Target, the DUF2795 domain-containing protein from Cupriavidus (possibly a single domain of it): MANDKRPQGNPRPDRWDPDALGQALRGLDYPATRGALISTARDNAADDAIVDALMGIPEQNYRNAAEVSEAVARQLGA

Starting minibinder, 72 residues: QKPLSKQARKNLRWYRRRSNKIYRDYKKNGRLSPSNKRVVRLAMQSMYEDSKGDPETYAYYARAFLRVKALL

In silico complex, binder last:
């Protein structure tokens, strides 16, 4: 399967994309620390905007993807 | 000087790429933007965590970011 067009995130950065975050964190076992989220996102070739957002969320044990999404949303402007 | 682990080499490539992009943006814009300043500070925190207490690994990451850190 060709993957010569790698999605690198939303080209219109007016809001983060929950689907892109979900793909960035696929395969992750919860609960997860911020370090685990960042490492997983890098390994999944997540867009830099997603990794940057994850670097900015609070250090805590995240119980599920919804908690991560909320934390990212708060960092980006909510 | 010990060889870096496989994961540390992957992290170092990421830090080098991000540092190069930030520096290029700085040269293009004539200043380090507020968003890039934030990214540099967060990356310095991330590299401390990524080094897992190994000062040699941290030194590789920190050296990759030296040029952009100097612009803060």
């Amino acid at each position: 399967m060709a993957n010569d067009k790698r999605p690198q995130g939303n080209p219109r950065p007016d809001r983060w994309d929950p689907d892109a975050l979900g793909q960035a964190l696929r395969g992750l076992d919860y609960p997860a620390t911020r370090g685990a989220l960042i490492s997983t996102a890098r390994d999944n070739a997540a867009d830099d905007a997603i990794v940057d957002a994850l670097m900015g969320i609070p250090e805590q044990n995240y119980r599920n993807a919804a908690e991560v999404s909320e934390a990212v949303a708060r960092q980006l402007g909510a | 000087q010990k060889p870096l682990s496989k994961q540390a080499r992957k992290n170092l490539r990421w830090y080098r790429r991000r540092s190069n992009k930030i520096y290029r943006d700085y040269k293009k814009n004539g200043r380090l933007s507020p968003s890039n300043k934030r990214v540099v500070r967060l990356a310095m925190q991330s590299m401390y965590e990524d080094s897992k207490g190994d000062p040699e690994t941290y030194a590789y990451y920190a050296r990759a970011f030296l040029r952009v850190k100097a612009l803060l």

The site is mostly helical, with a small hydrophobic patch, target V51 and M55, set among charges: acidic target D43, D48, D52 and E59, and basic target R34 and R42. The binder meets it with two helices. Its W14 and L42 cover the patch, its K10, R17 and R18 pair with acids, and its E49 and D50 pair with the arginines. Below, target residues are always called so; all others belong to the binder.

Every structure and outcome here comes from computation, and none from measurement. Each mutant is made from and compared with the incumbent, the best design so far.

## Mutant 1: Q7K/Q45E

Q7K/Q45E leaves predicted binding essentially unchanged. On helix 1, Q7 only grazes target S39 and D43, whereas K7 makes a hydrogen bond to the first and a salt bridge to the second. Position 45, on helix 2, stays marginal, brushing target R34. Exposed polar contacts compete with water and may be worth little, or the two changes may cancel. Neither is kept.

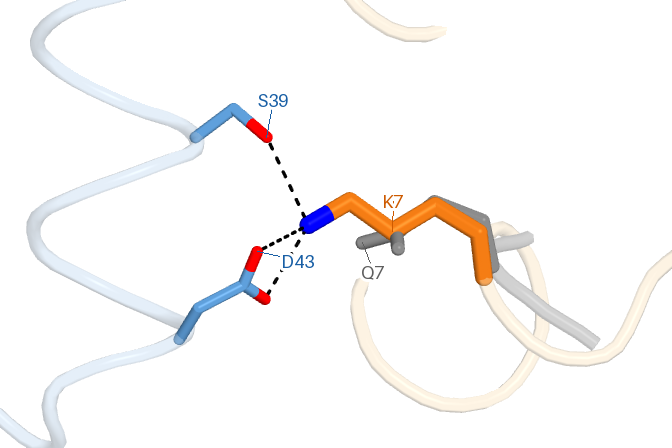
Q7K beside target S39 and D43, with the old side chain gray, the new one orange and target residues blue. In every panel, a dashed line is a polar contact in that particular model; some don't hold up in repeat predictions, and the text doesn't count them.

## Mutant 2: W14Y/E49Q

With W14Y/E49Q, predicted binding is sharply reduced, and the model cannot place the binder reliably. In the incumbent, W14 on helix 1 lies against target R42, V51 and M55, while E49 on helix 2 pairs with target R34. Tyrosine offers less surface and glutamine has no charge, so either could be responsible.

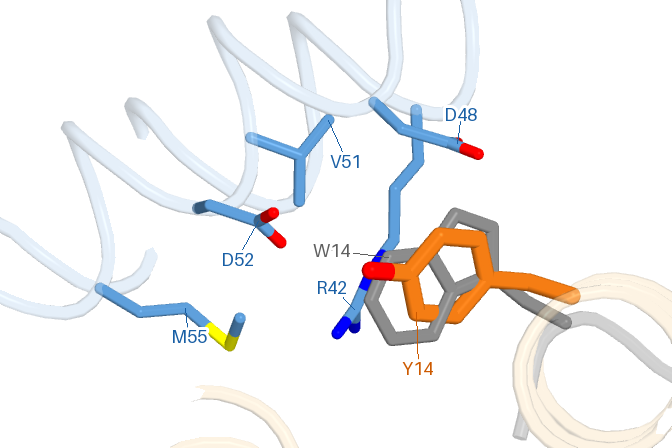
W14Y among target R42, D48, V51, D52 and M55.

## Mutant 3: R17L/Q45M

By the model, R17L/Q45M is less likely to bind. R17 on helix 1 forms a salt bridge with target D48, but leucine finds no lasting partner. The binder sits differently, with M45 against target P18, outside the original site. Losing a charge pair while adding a hydrophobic group elsewhere may encourage that move.

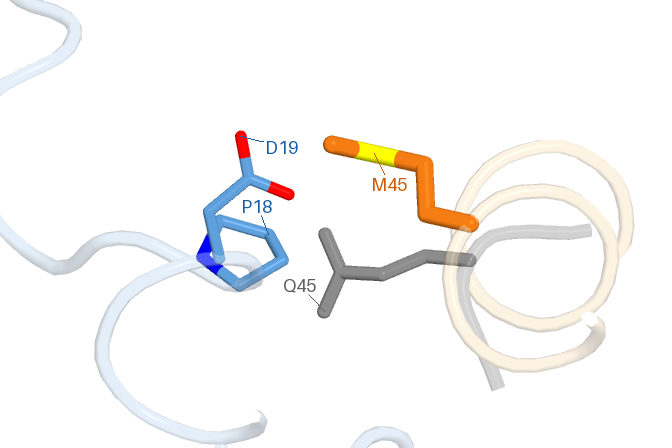
Q45M near target P18 and D19, with the old binder superposed on the new pose.

## Mutant 4: R17N/R38L

R17N/R38L greatly reduces predicted binding, and no dependable complex emerges. It removes two arginines: R17, paired with target D48, and R38 on helix 2, hydrogen-bonded to target Q75. Shedding positive charge opposite an acidic surface is a plausible cause. The starting design remains the incumbent.

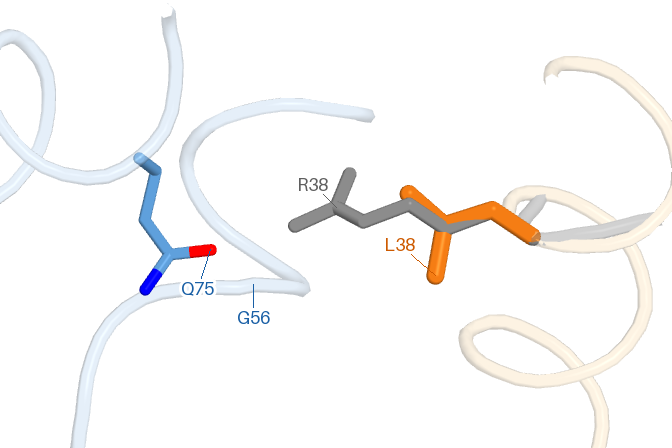
R38L near target G56 and Q75, overlaid on the earlier design's pose.

## Mutant 5: R17Y/S46Q

Predicted binding is improved by R17Y/S46Q. Y17 replaces the salt bridge to target D48 with a hydrogen bond and packing. K21 now pairs with that acid, while R18 gives up its own bridge to it. On helix 2, S46 hydrogen-bonds to target R42 and touches target M55; the longer Q46 drops the bond but rests on both target I38 and M55. Wider coverage of the hydrophobic surface may explain the gain. Both changes enter the incumbent.

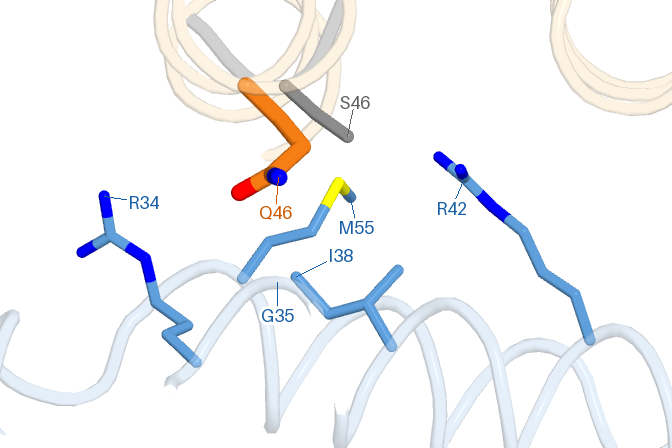
S46Q among target R34, G35, I38, R42 and M55.

## Mutant 6: P3K/Y17R

P3K/Y17R is about as likely to bind as the incumbent, by the model. Position 3, in a loop, has no stable contact as either residue. Restoring R17 brings back the salt bridges from R17 and R18 to target D48. Unless K3 hides a difference, arginine and tyrosine serve about equally, which points to Q46 as the likelier source of the previous gain. The incumbent keeps P3 and Y17.

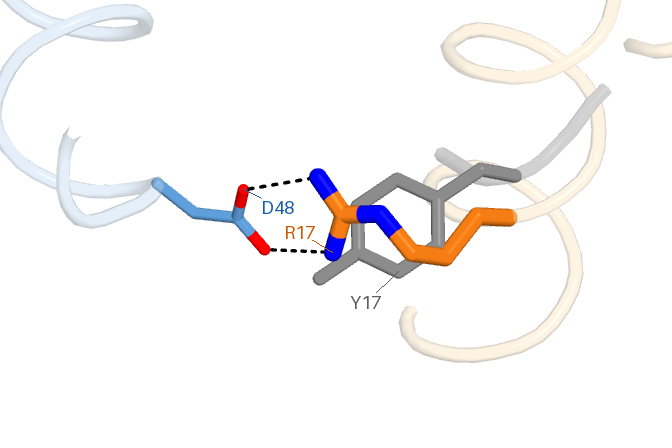
Y17R beside target D48.

## Mutant 7: W14V/R38N

For W14V/R38N, predicted binding falls steeply, leaving the binder's placement uncertain. Valine is probably too small to span target R42, V51 and M55 as tryptophan does, and asparagine may not reach target Q75. Both positions have now appeared in two large losses, though never alone.

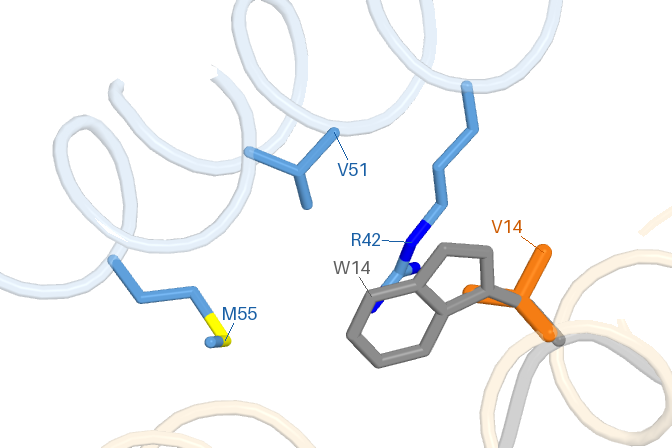
W14V with target R42, V51 and M55, overlaid on the earlier design's pose.

## Mutant 8: Q7R/S35Y

The model finds Q7R/S35Y more likely to bind. Where Q7 only brushes target S39, R7 hydrogen-bonds to it and forms a salt bridge with target D43. On helix 2, S35 has no regular partner, but Y35 reaches target D52, packing against it and making a hydrogen bond. K7 makes the same kinds of contact in mutant 1 without a net gain, so Y35 may matter more, although no mutant isolates it. Both changes are carried forward.

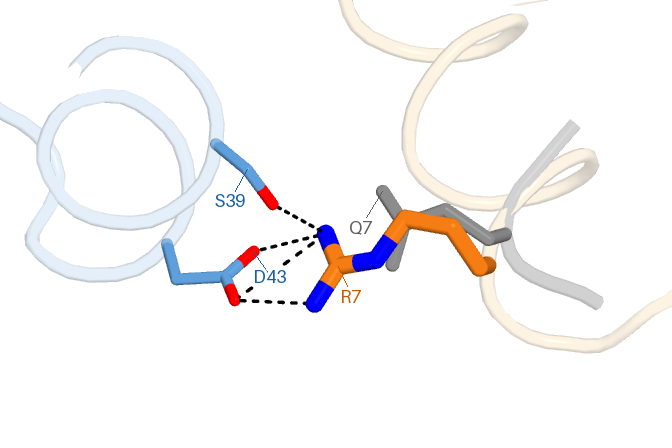
Q7R beside target S39 and D43.

## Mutant 9: R7E/R18N

R7E/R18N is far less likely to bind, by the model, and yields no trustworthy structure. E7 would bring a negative charge toward target D43. On the same helix, N18 removes an arginine that lies along target D48 and pairs with target D52. Both changes plausibly spoil the charge match.

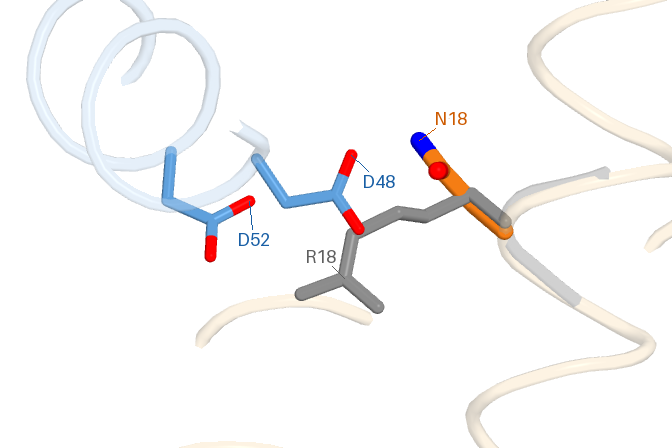
R18N with target D48 and D52, overlaid on the earlier design's pose.

## Mutant 10: R18E/L42Y

Predicted binding is greatly reduced with R18E/L42Y, and the model settles on no clear arrangement. E18 would face target D48 and D52 with like charge. L42, on helix 2, fits against target M55 and G56, where a bulkier tyrosine may not find room.

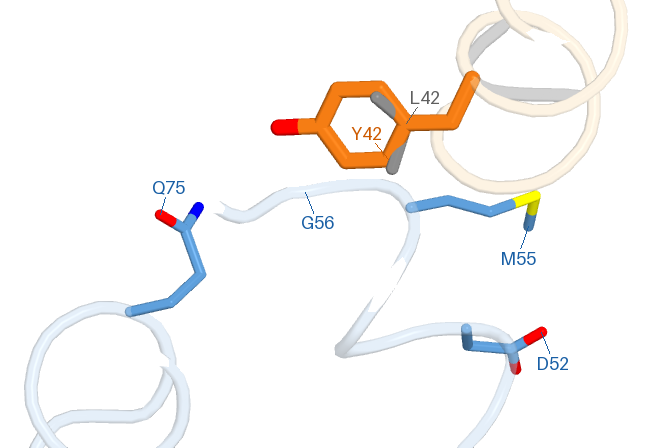
L42Y with target D52, M55, G56 and Q75, overlaid on the earlier design's pose.

## Mutant 11: R18E/L42D

R18E/L42D also brings a large drop in predicted binding, again without a reliable complex. The same charge reversal now comes with a short acid in place of the leucine on target M55. Repulsion and lost hydrophobic packing could both contribute.

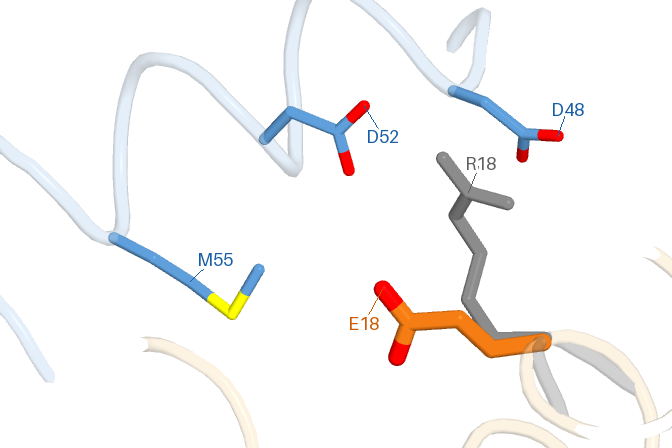
R18E with target D48, D52 and M55, overlaid on the earlier design's pose.

## Mutant 12: R18F/L42A

With R18F/L42A, the binder is much less likely to bind, by the model. F18 rests on target D52 but cannot form a salt bridge, and A42 only skims target R34 and M55. The binder shifts: Y17 moves from target D48 to target D52, and K21 loses its charge pair. New packing, of N11 on target R42 and W14 on target D48, apparently does not compensate.

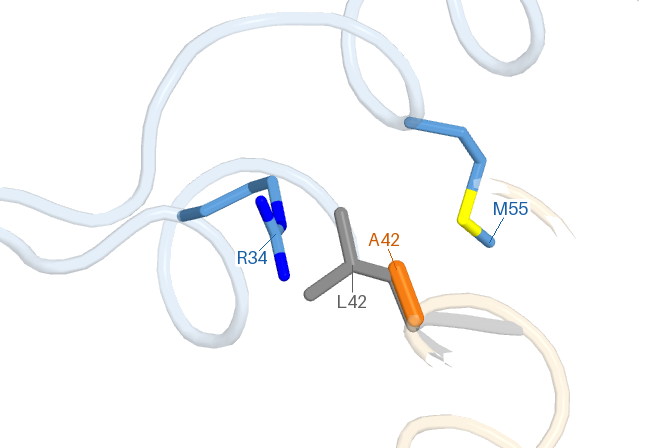
L42A near target R34 and M55, with the old binder superposed on the new pose.

## Mutant 13: R38Q/L42D

R38Q/L42D reduces predicted binding. In this incumbent R38 only grazes target G56 and Q75, and Q38 holds no contact. D42 still meets target M55 but no longer target G56, and a carboxylate probably suits that nonpolar spot poorly. The loss is milder than in mutant 11, which shares L42D, suggesting that R18E does real harm there.

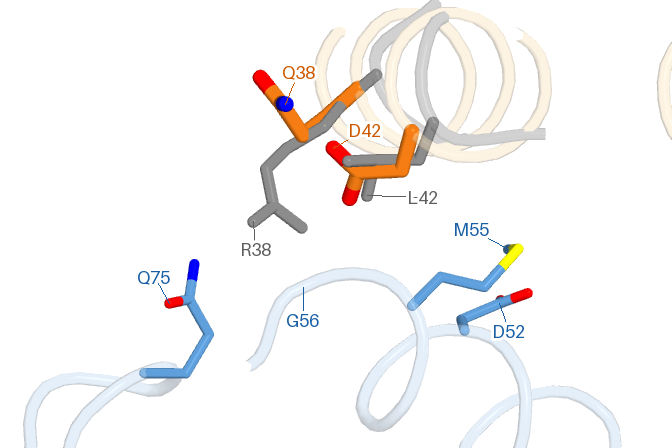
L42D and R38Q with target D52, M55, G56 and Q75.

## Mutant 14: R18A/V39K

For R18A/V39K, predicted binding is severely reduced, with no convincing placement. Both original residues meet target D52: R18 through a salt bridge, and V39, on helix 2, through packing. A lysine at 39 might seem able to replace the lost charge, but its position or length may be unsuitable.

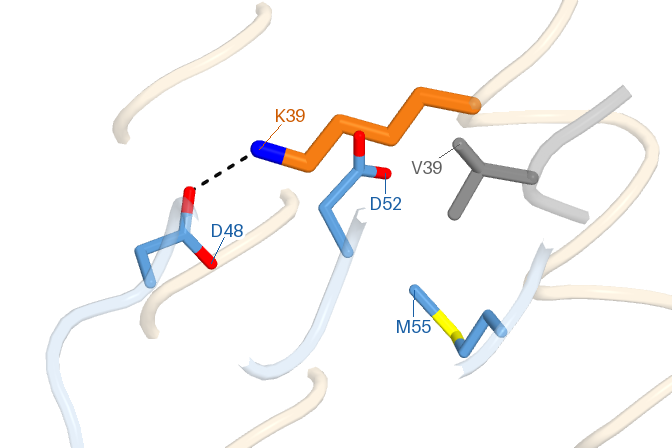
V39K with target D48, D52 and M55.

## Mutant 15: R18Y/V39T

The model rates R18Y/V39T far less likely to bind and leaves its position unresolved. Tyrosine, acceptable at 17, cannot reproduce R18's salt bridge to target D52, while threonine keeps valine's shape but adds polarity. Every replacement of R18 removes its positive charge and accompanies a large loss, though always alongside another change.

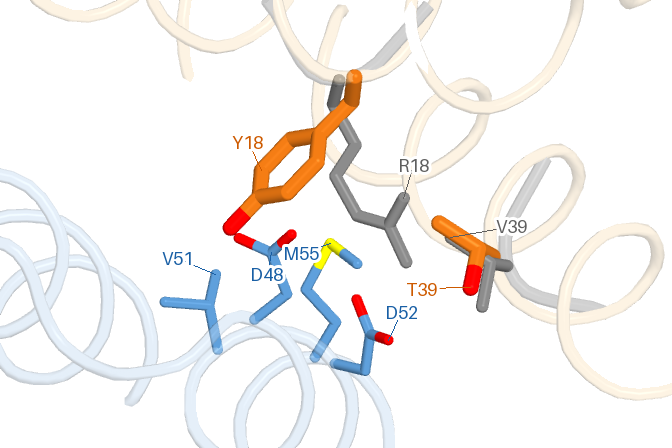
R18Y and V39T with target D48, V51, D52 and M55, overlaid on the earlier design's pose.

## Mutant 16: V39N/E49L

V39N/E49L strongly reduces predicted binding. N39 keeps valine's contact with target D52 and adds a hydrogen bond, but Y35 stops packing there. L49 removes a like charge near target E59, yet gives up the salt bridge to target R34 and hardly reaches it. The lost contacts seem to outweigh both apparent benefits.

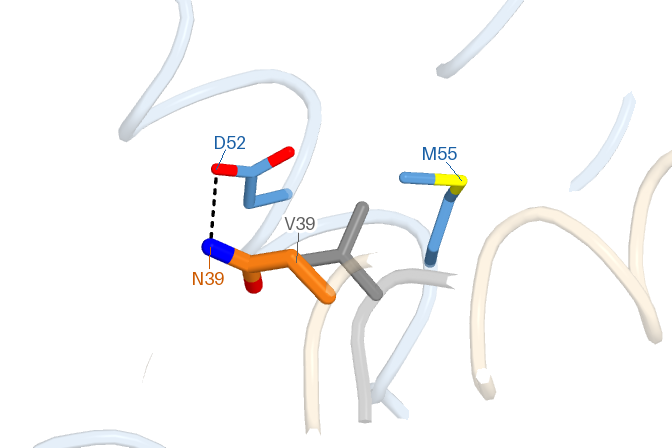
V39N beside target D52 and M55.

## Mutant 17: A43R/E49A

With A43R/E49A, predicted binding is heavily reduced, and no credible complex forms. A43, on helix 2, sits against target M55, where arginine may be too large. A49 cannot pair with target R34, a loss shared by every replacement of E49. The incumbent stands.

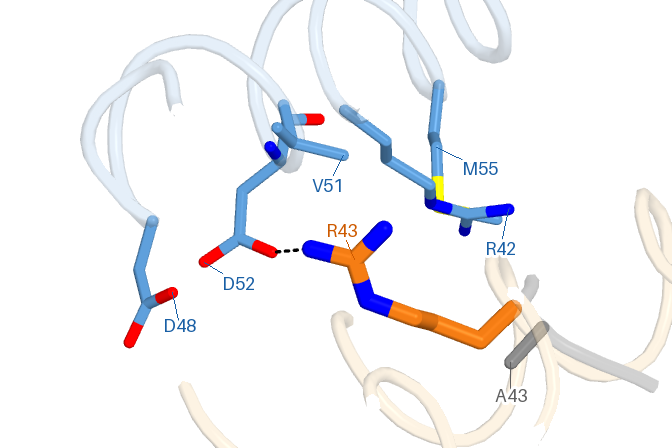
A43R among target R42, D48, V51, D52 and M55.

## The resulting design

The best design is mutant 8, carrying Q7R/R17Y/S35Y/S46Q. Its predicted binding is greatly improved over the start, and its interface is modelled with confidence.

Final sequence: QKPLSKRARKNLRWYRYRSNKIYRDYKKNGRLSPYNKRVVRLAMQQMYEDSKGDPETYAYYARAFLRVKALL

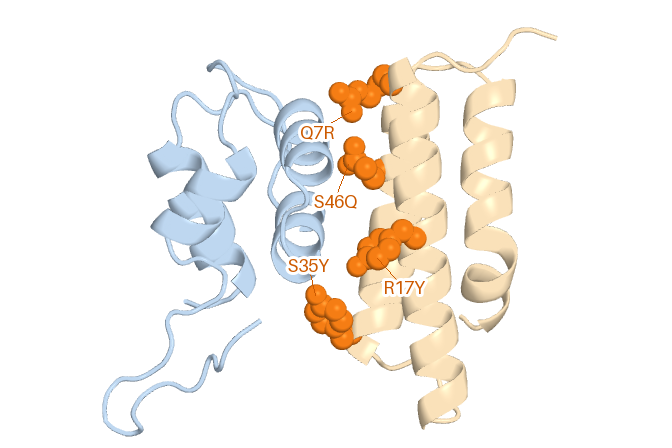
The whole final complex, with the target pale blue, the binder pale orange and side chains that differ from the start as orange spheres.

## What this target wants

The predictions favor a hydrophobic center around target M55: a large aromatic at 14, leucine at 42, a small residue at 43, and Q46 extending to target I38. Around it they favor matched charges, especially R18 against target D52 and E49 against target R34. R7, K21 and D50 add pairs with target D43, D48 and R42, respectively. Y35 and a compact, nonpolar V39 lie against target D52, and position 17 accepts tyrosine or arginine, both able to engage target D48.

The predictions disfavor shrinking W14, neutralizing R18 or E49, placing acids at 7 or 18, making 39 polar, enlarging 43, or trading L42 for a tiny, aromatic or charged residue. Because the changes come in pairs, these preferences are inferences, best supported where several mutants agree.